User: What surface does the nanobody cover on this target, a PqqD family protein from Propionibacteriaceae?
Target: MPDRYEVEELRDHYYIIRGREDGDLAETRVFVDPAVLADLRIEGVSAPDVVTTTIDYLLERQRIDDLPTQVDIEDVAAAYDDFAEHLRTRLGPAQG
Starting nanobody: EVKLVESGGGLVQPGGSLRLSCAASGFTFSDYAMGWYRQTPGKQRDLVADITKHGLEFYGDSVKGRFTISRDNTKNTVYLQMNSLKPEDTAVYYCAALGSFANPGTYWGQGTQVTVSS

Here is the predicted structure of the unmutated complex.
Amino acid sequence: MPDRYEVEELRDHYYIIRGREDGDLAETRVFVDPAVLADLRIEGVSAPDVVTTTIDYLLERQRIDDLPTQVDIEDVAAAYDDFAEHLRTRLGPAQG
Amino acid sequence: EVKLVESGGGLVQPGGSLRLSCAASGFTFSDYAMGWYRQTPGKQRDLVADITKHGLEFYGDSVKGRFTISRDNTKNTVYLQMNSLKPEDTAVYYCAALGSFANPGTYWGQGTQVTVSS
């Protein structure tokens, strides 16, 4: 239900996600390692776009207040076999 | 089984310093982000500081510049150096091993009292 959240860049490839569930603030910190993106063959996209796409992917599967305090892109890819293809499809160049 | 044991709390005058320690066991310490939270009666636990498994430090606004979080993975211990203490820092301080996507549960210590008397 709540699919609105704010993204703030922190530093060193960390982003913070702030959203509300029934009025309660939920915060999750997302780490987007550039080396992991390269390994997943996700090119030509901005890290904020990777963050929002990843969070939207996870929110199809759970509530925002059920997200853990820390999310590492590498762990999401390890947990869901289709995650890398999801990112490439949603964020890839128009020819792909 | 997971254990987090805080120590170093106590009574201190305003402007003073304390160093909190949290000894951890029962999990692979280097795989976890670790944090310090504090709570006053009737309020939610507030983030004071956390440190990622990669050593990056994050602080709540009210403690930036005064508190320093650090970790020693060889001793399975996380520390909070608290300088320039103020009466509003009075709280129970909790160590936490922060939930991640790979390990979703957050583990909490029992807390240590910090009292800054005016």

Model: The modelled site spans target strands bearing Y14, R29, F31 and Q70 to D72, a loop with P68 and T69, and helices bearing L58, D75 and V76. Every structure and effect on binding here comes from computation, not experiment. Nanobody numbering is sequential, and all mutations are the nanobody's.

User: Is the L56V+F101Y variant a stronger binder?

Model: Yes, it is predicted to be stronger and becomes the working design. In CDR2, V56 rests on target Y14. In CDR3, Y101 nestles among target L58, P68, V71, D75, V76, A79 and Y80, a largely hydrophobic patch, and hydrogen-bonds to Q62. The starting design has no reliable placement for comparison, and neither mutation can be credited alone.

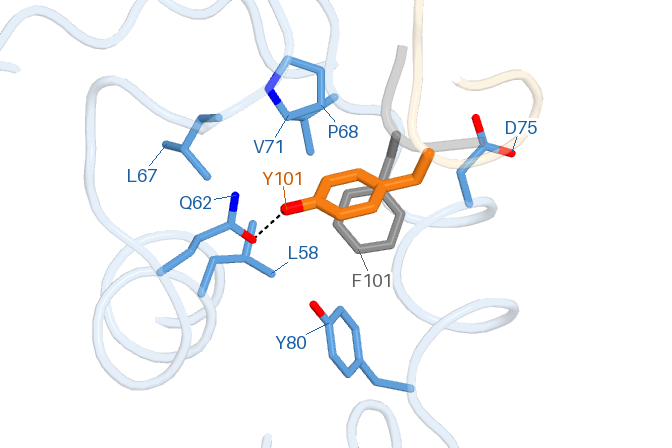
F101Y with target L58, Q62, P68, V71, D75 and Y80, showing the old side chain in gray, the new in orange and target residues in blue. Throughout, dashed lines are the polar contacts of just the one model drawn; the description keeps to bonds found in a majority of the models.

User: Tell me whether F29V leaves binding better or worse than in the working design.

Model: Better, in the prediction, so it is kept. This CDR1 position makes no lasting target contact with either side chain, so contacts don't explain the gain.

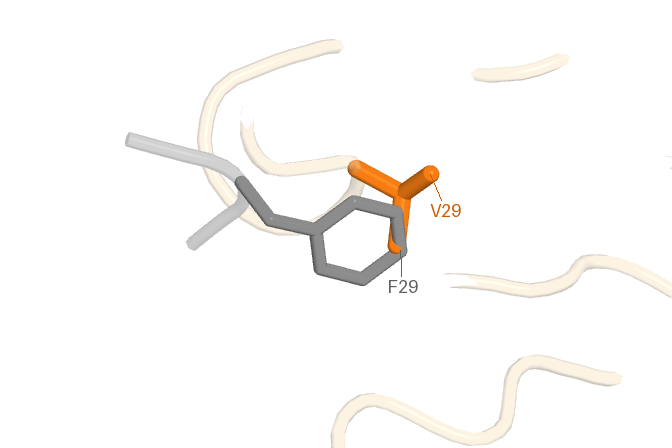
F29V, with no target residue close enough to draw.

User: Tighter or looser binding after V56L+Y101L+A102L?

Model: Looser, as modelled, so the working design stands. L56 adds target R11 and D12, and L102 reaches beyond target D75 to A78 and A79. However, L101 loses target L58, V71 and the Q62 hydrogen bond. The added contacts may not make up for a poorer fit in the hydrophobic patch.

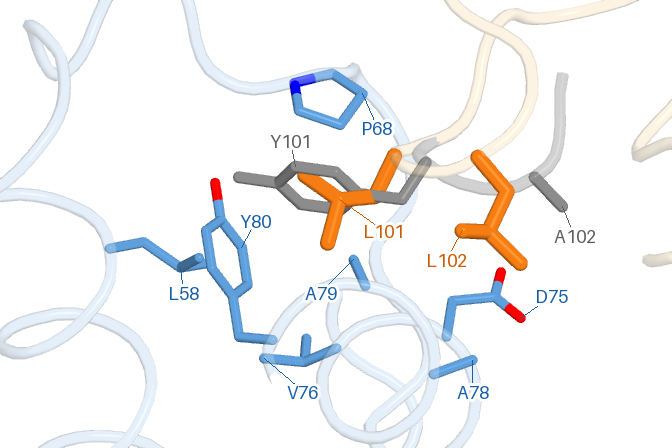
Y101L and A102L with target L58, P68, D75, V76, A78 and A79.

User: I'm curious whether Y101F leaves the target bound more firmly.

Model: No, less firmly by prediction, so Y101 stays. Phenylalanine still covers much of the patch and gains a backbone hydrogen bond with target Q70, but it loses V71 and has no hydroxyl to offer Q62. Either loss could contribute.

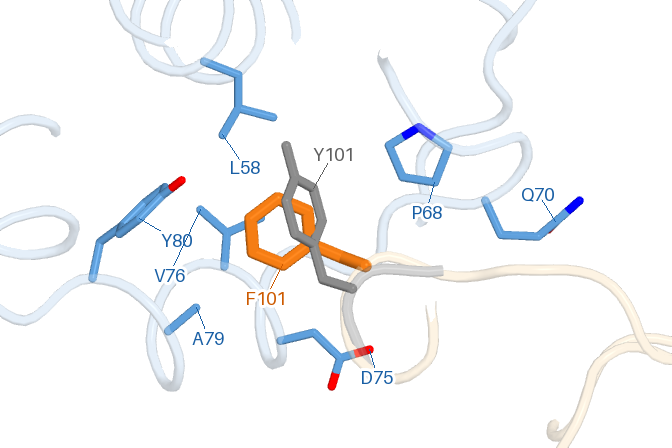
Y101F with target L58, P68, Q70, D75, V76 and Y80.

User: Does the H54W+S100A variant enhance binding?

Model: No, it sharply reduces predicted binding and is dropped. In the working design, H54 of CDR2 lies against target F31 and hydrogen-bonds to D72, while S100 of CDR3 only grazes target P68 and Q70. The variant cannot be placed reliably, leaving no new contacts to interpret.

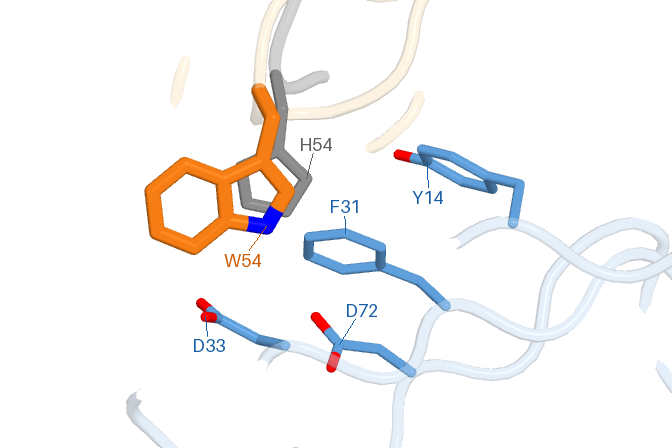
H54W with target Y14, F31, D33 and D72.

User: Is the variant with H54W alone a stronger binder?

Model: No, it is predicted to be far weaker, so H54 stays. Tryptophan touches target F31 and D72, but the hydrogen bond to D72 disappears. Histidine's compact polar ring seems better suited to meeting an aromatic ring and a carboxylate at once.

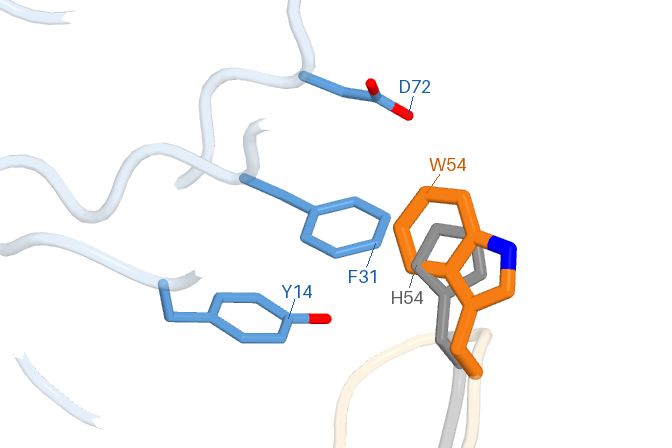
H54W with target Y14, F31 and D72.

User: Tell me whether G105E leaves binding better or worse.

Model: Better, as computed, and it is carried forward. Neither glycine nor glutamate at this CDR3 position touches the target consistently, so the contacts leave the cause open.

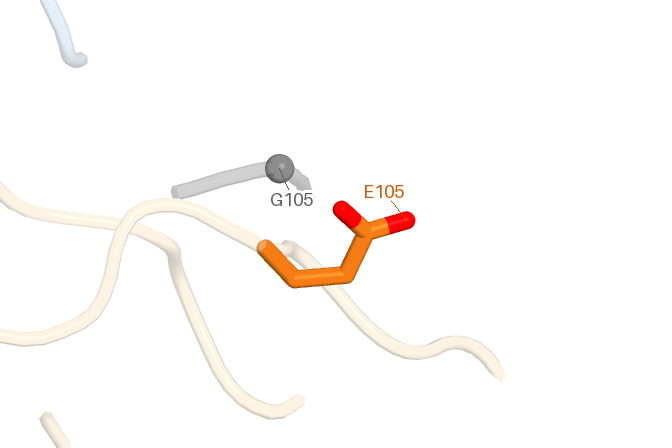
G105E, with no target residue near enough to show.

User: Tighter or looser binding after E57W?

Model: Looser, by prediction, so E57 stays. This CDR2 position keeps its backbone hydrogen bond to target R11, and binder V56 even gains contact with target D12. The contacts don't account for the decline.

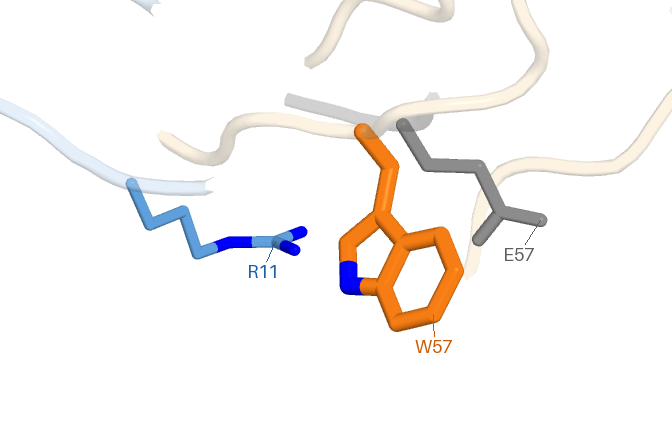
E57W with target R11.

User: I'm curious whether V56L+Y101L+A102L holds the target more firmly than the working design, now that E105 is present.

Model: No, less firmly in the model, and the mutations are discarded again. L56 and L102 broaden their contacts as before. L101 keeps target L58, D75 and V76 but gives up P68, V71, Y80 and the Q62 bond. Position 101 is a plausible cause, though it isn't isolated.

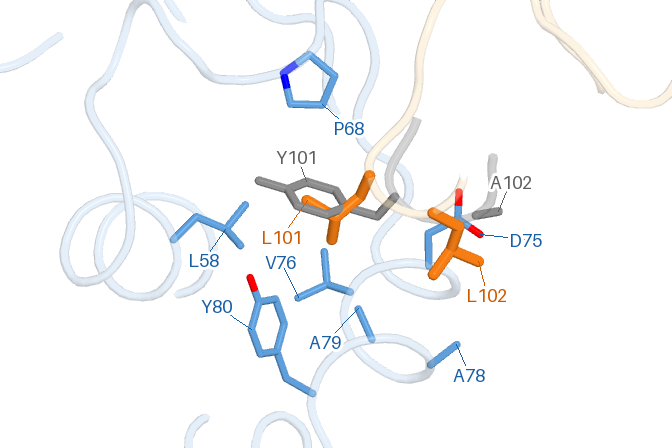
Y101L and A102L with target L58, P68, D75, V76, A78 and A79.

User: Does H54W enhance binding in this background?

Model: No, it greatly reduces computed binding, and histidine stays. The hydrogen bond to target D72 vanishes again, and binder Y101 loses target V76, suggesting that the bulkier ring also disturbs the fit beyond CDR2.

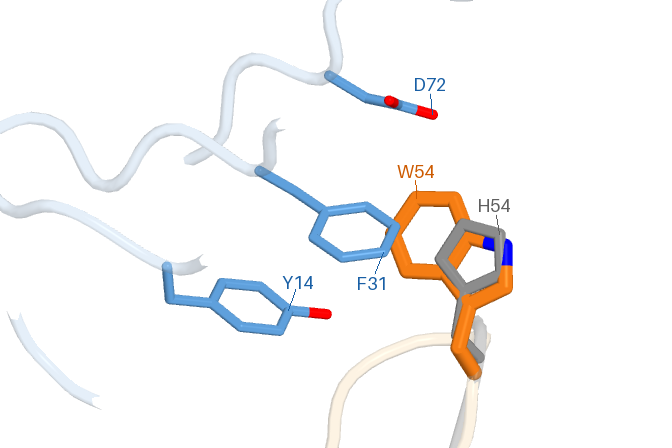
H54W with target Y14, F31 and D72.

User: Is the S100N+Y101I+A102K variant a stronger binder?

Model: Yes, it is predicted to be stronger and becomes the working design. N100 settles against target Q70, which serine only brushes. I101 retains target L58, P68, V71, D75 and V76 without Y80 or the Q62 bond, while K102 lets go of target D75. Nearby, binder L98 gains target T69, and binder G99 forms backbone-to-backbone hydrogen bonds with target T69 and Q70. That pairing may outweigh the losses, but no single mutation can claim the gain.

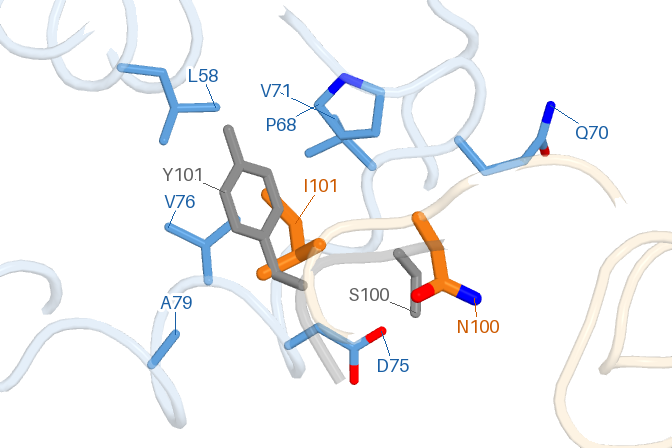
Y101I and S100N with target L58, P68, Q70, V71, D75 and V76.

User: Tell me whether F58Y makes binding better or worse.

Model: Far worse, as modelled, so binder F58 remains. This CDR2 ring sits against target L10, Y14 and R29, and tyrosine trades R29 for R11. Hydrogen bonds from binder T52 to target Y14 and binder H54 to target D72 disappear, as does binder L98's contact with target Q70. Accommodating the hydroxyl may shift the wider interface.

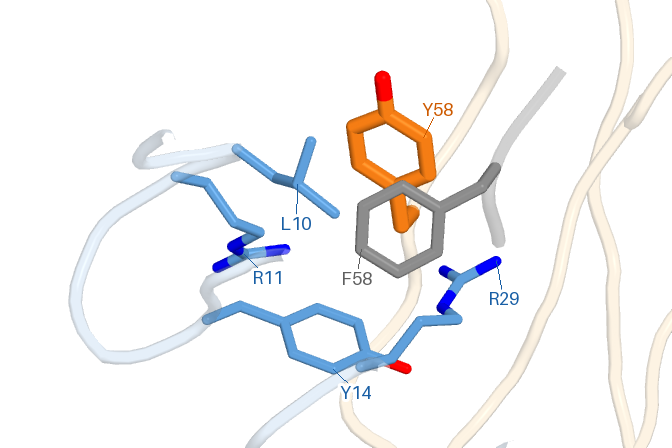
F58Y with target L10, R11, Y14 and R29.

User: Tighter or looser after T52L+V56L+P104S?

Model: Much looser, by prediction, so none is kept. In CDR2, L52 lacks threonine's hydroxyl for bonding to target Y14, and L56 moves from target D12 and Y14 to R11 and F31. CDR3 position 104 skims target P68 either way. Binder D50 picks up a bond to target Y14, but binder H54, F58 and L98 lose their links to target D72, R29 and Q70, respectively. A rearranged CDR2 is a likely explanation.

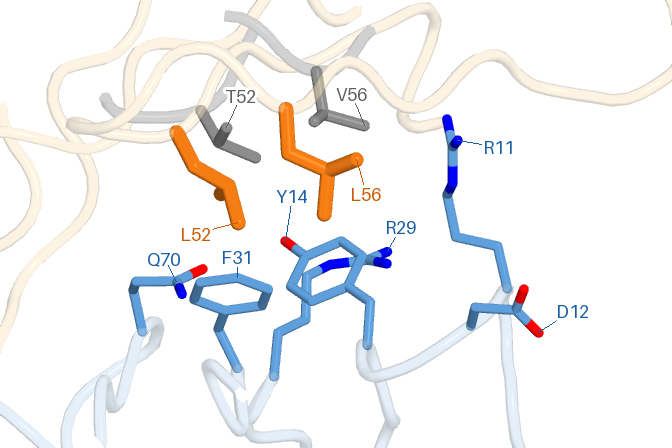
V56L and T52L with target R11, D12, Y14, R29 and F31.

User: I'm curious whether K53D+F58L leaves the target bound more firmly.

Model: No, far less firmly in the model, so both are rejected. K53 in CDR2 forms salt bridges with target D72 and D75; aspartate hydrogen-bonds to target Q70 but puts a negative charge beside both acids. Binder L58 also loses target L10 and Y14. Repulsion and lost aromatic packing could both contribute.

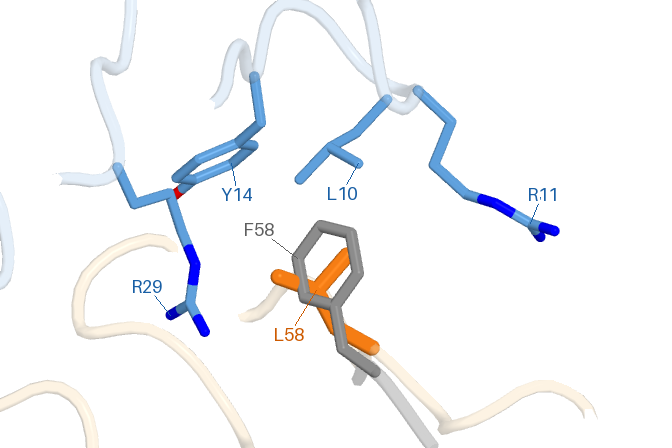
F58L with target L10, R11, Y14 and R29.

User: Does N100I enhance binding?

Model: No, it reduces predicted binding, so N100 stays. Isoleucine only brushes target P68 and Q70. Asparagine rests against Q70, perhaps because its polar amide better suits that glutamine.

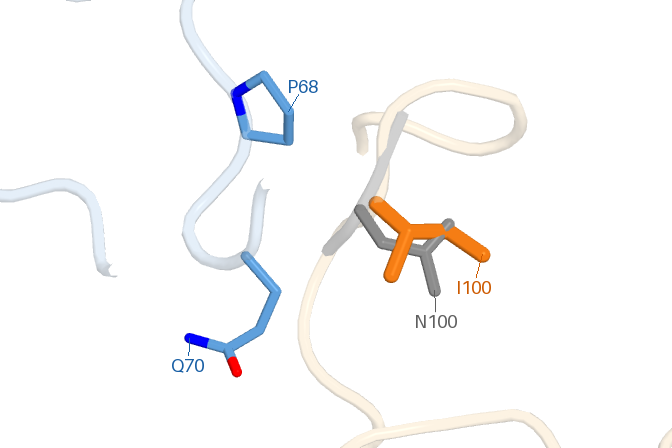
N100I with target P68 and Q70.

User: Is the V56L+N100S+P104S variant a stronger binder?

Model: No, it is predicted to be much weaker and is dropped. L56 adds target R11, but S100 merely skims target P68 and Q70, and S104 has no lasting contact. Binder G99 loses its backbone bond with target T69, suggesting a less well seated CDR3.

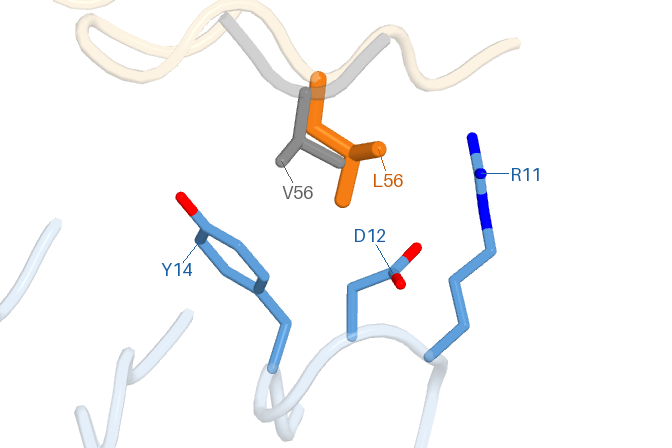
V56L with target R11, D12 and Y14.

User: Which design comes out best?

Model: The best carries F29V+L56V+S100N+F101I+A102K+G105E, with a confidently modelled interface and far better predicted binding than the start.
Final nanobody: EVKLVESGGGLVQPGGSLRLSCAASGFTVSDYAMGWYRQTPGKQRDLVADITKHGVEFYGDSVKGRFTISRDNTKNTVYLQMNSLKPEDTAVYYCAALGNIKNPETYWGQGTQVTVSS

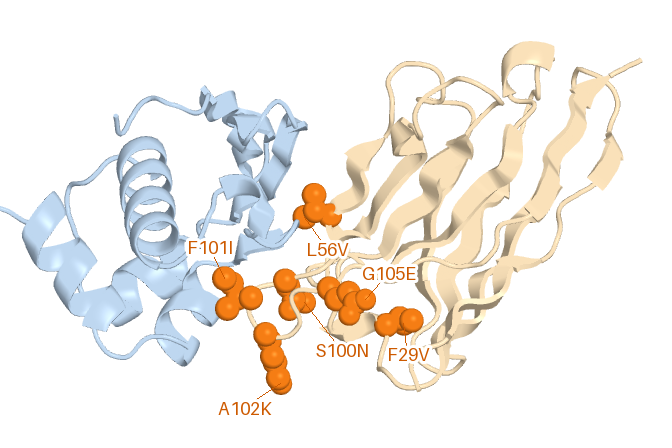
The whole final complex, with the target pale blue, the binder pale orange and side chains that differ from the start as orange spheres.

User: What does this target want from a binder?

Model: In CDR2, the predictions favor T52's hydroxyl for target Y14, a positive K53 for target D72 and D75, a compact hydrogen-bonding H54 for target F31 and D72, and F58's nonpolar ring against target L10, Y14 and R29. Valine at binder 56 accompanies the better designs, though it is never varied alone.

In CDR3, they favor L98 and G99's backbone along target T69 and Q70, a polar N100 against target Q70, and a side chain at 101, such as isoleucine, that covers the hydrophobic patch including target V71. Binder V29 and E105 help predicted binding for reasons the contacts don't reveal.

The predictions argue against tryptophan at binder 54 or 57, tyrosine at 58 and isoleucine at 100. Less certainly, since these come only in combinations, they also disfavor an acid at 53 and leucine at 52, 56, 58 or 101.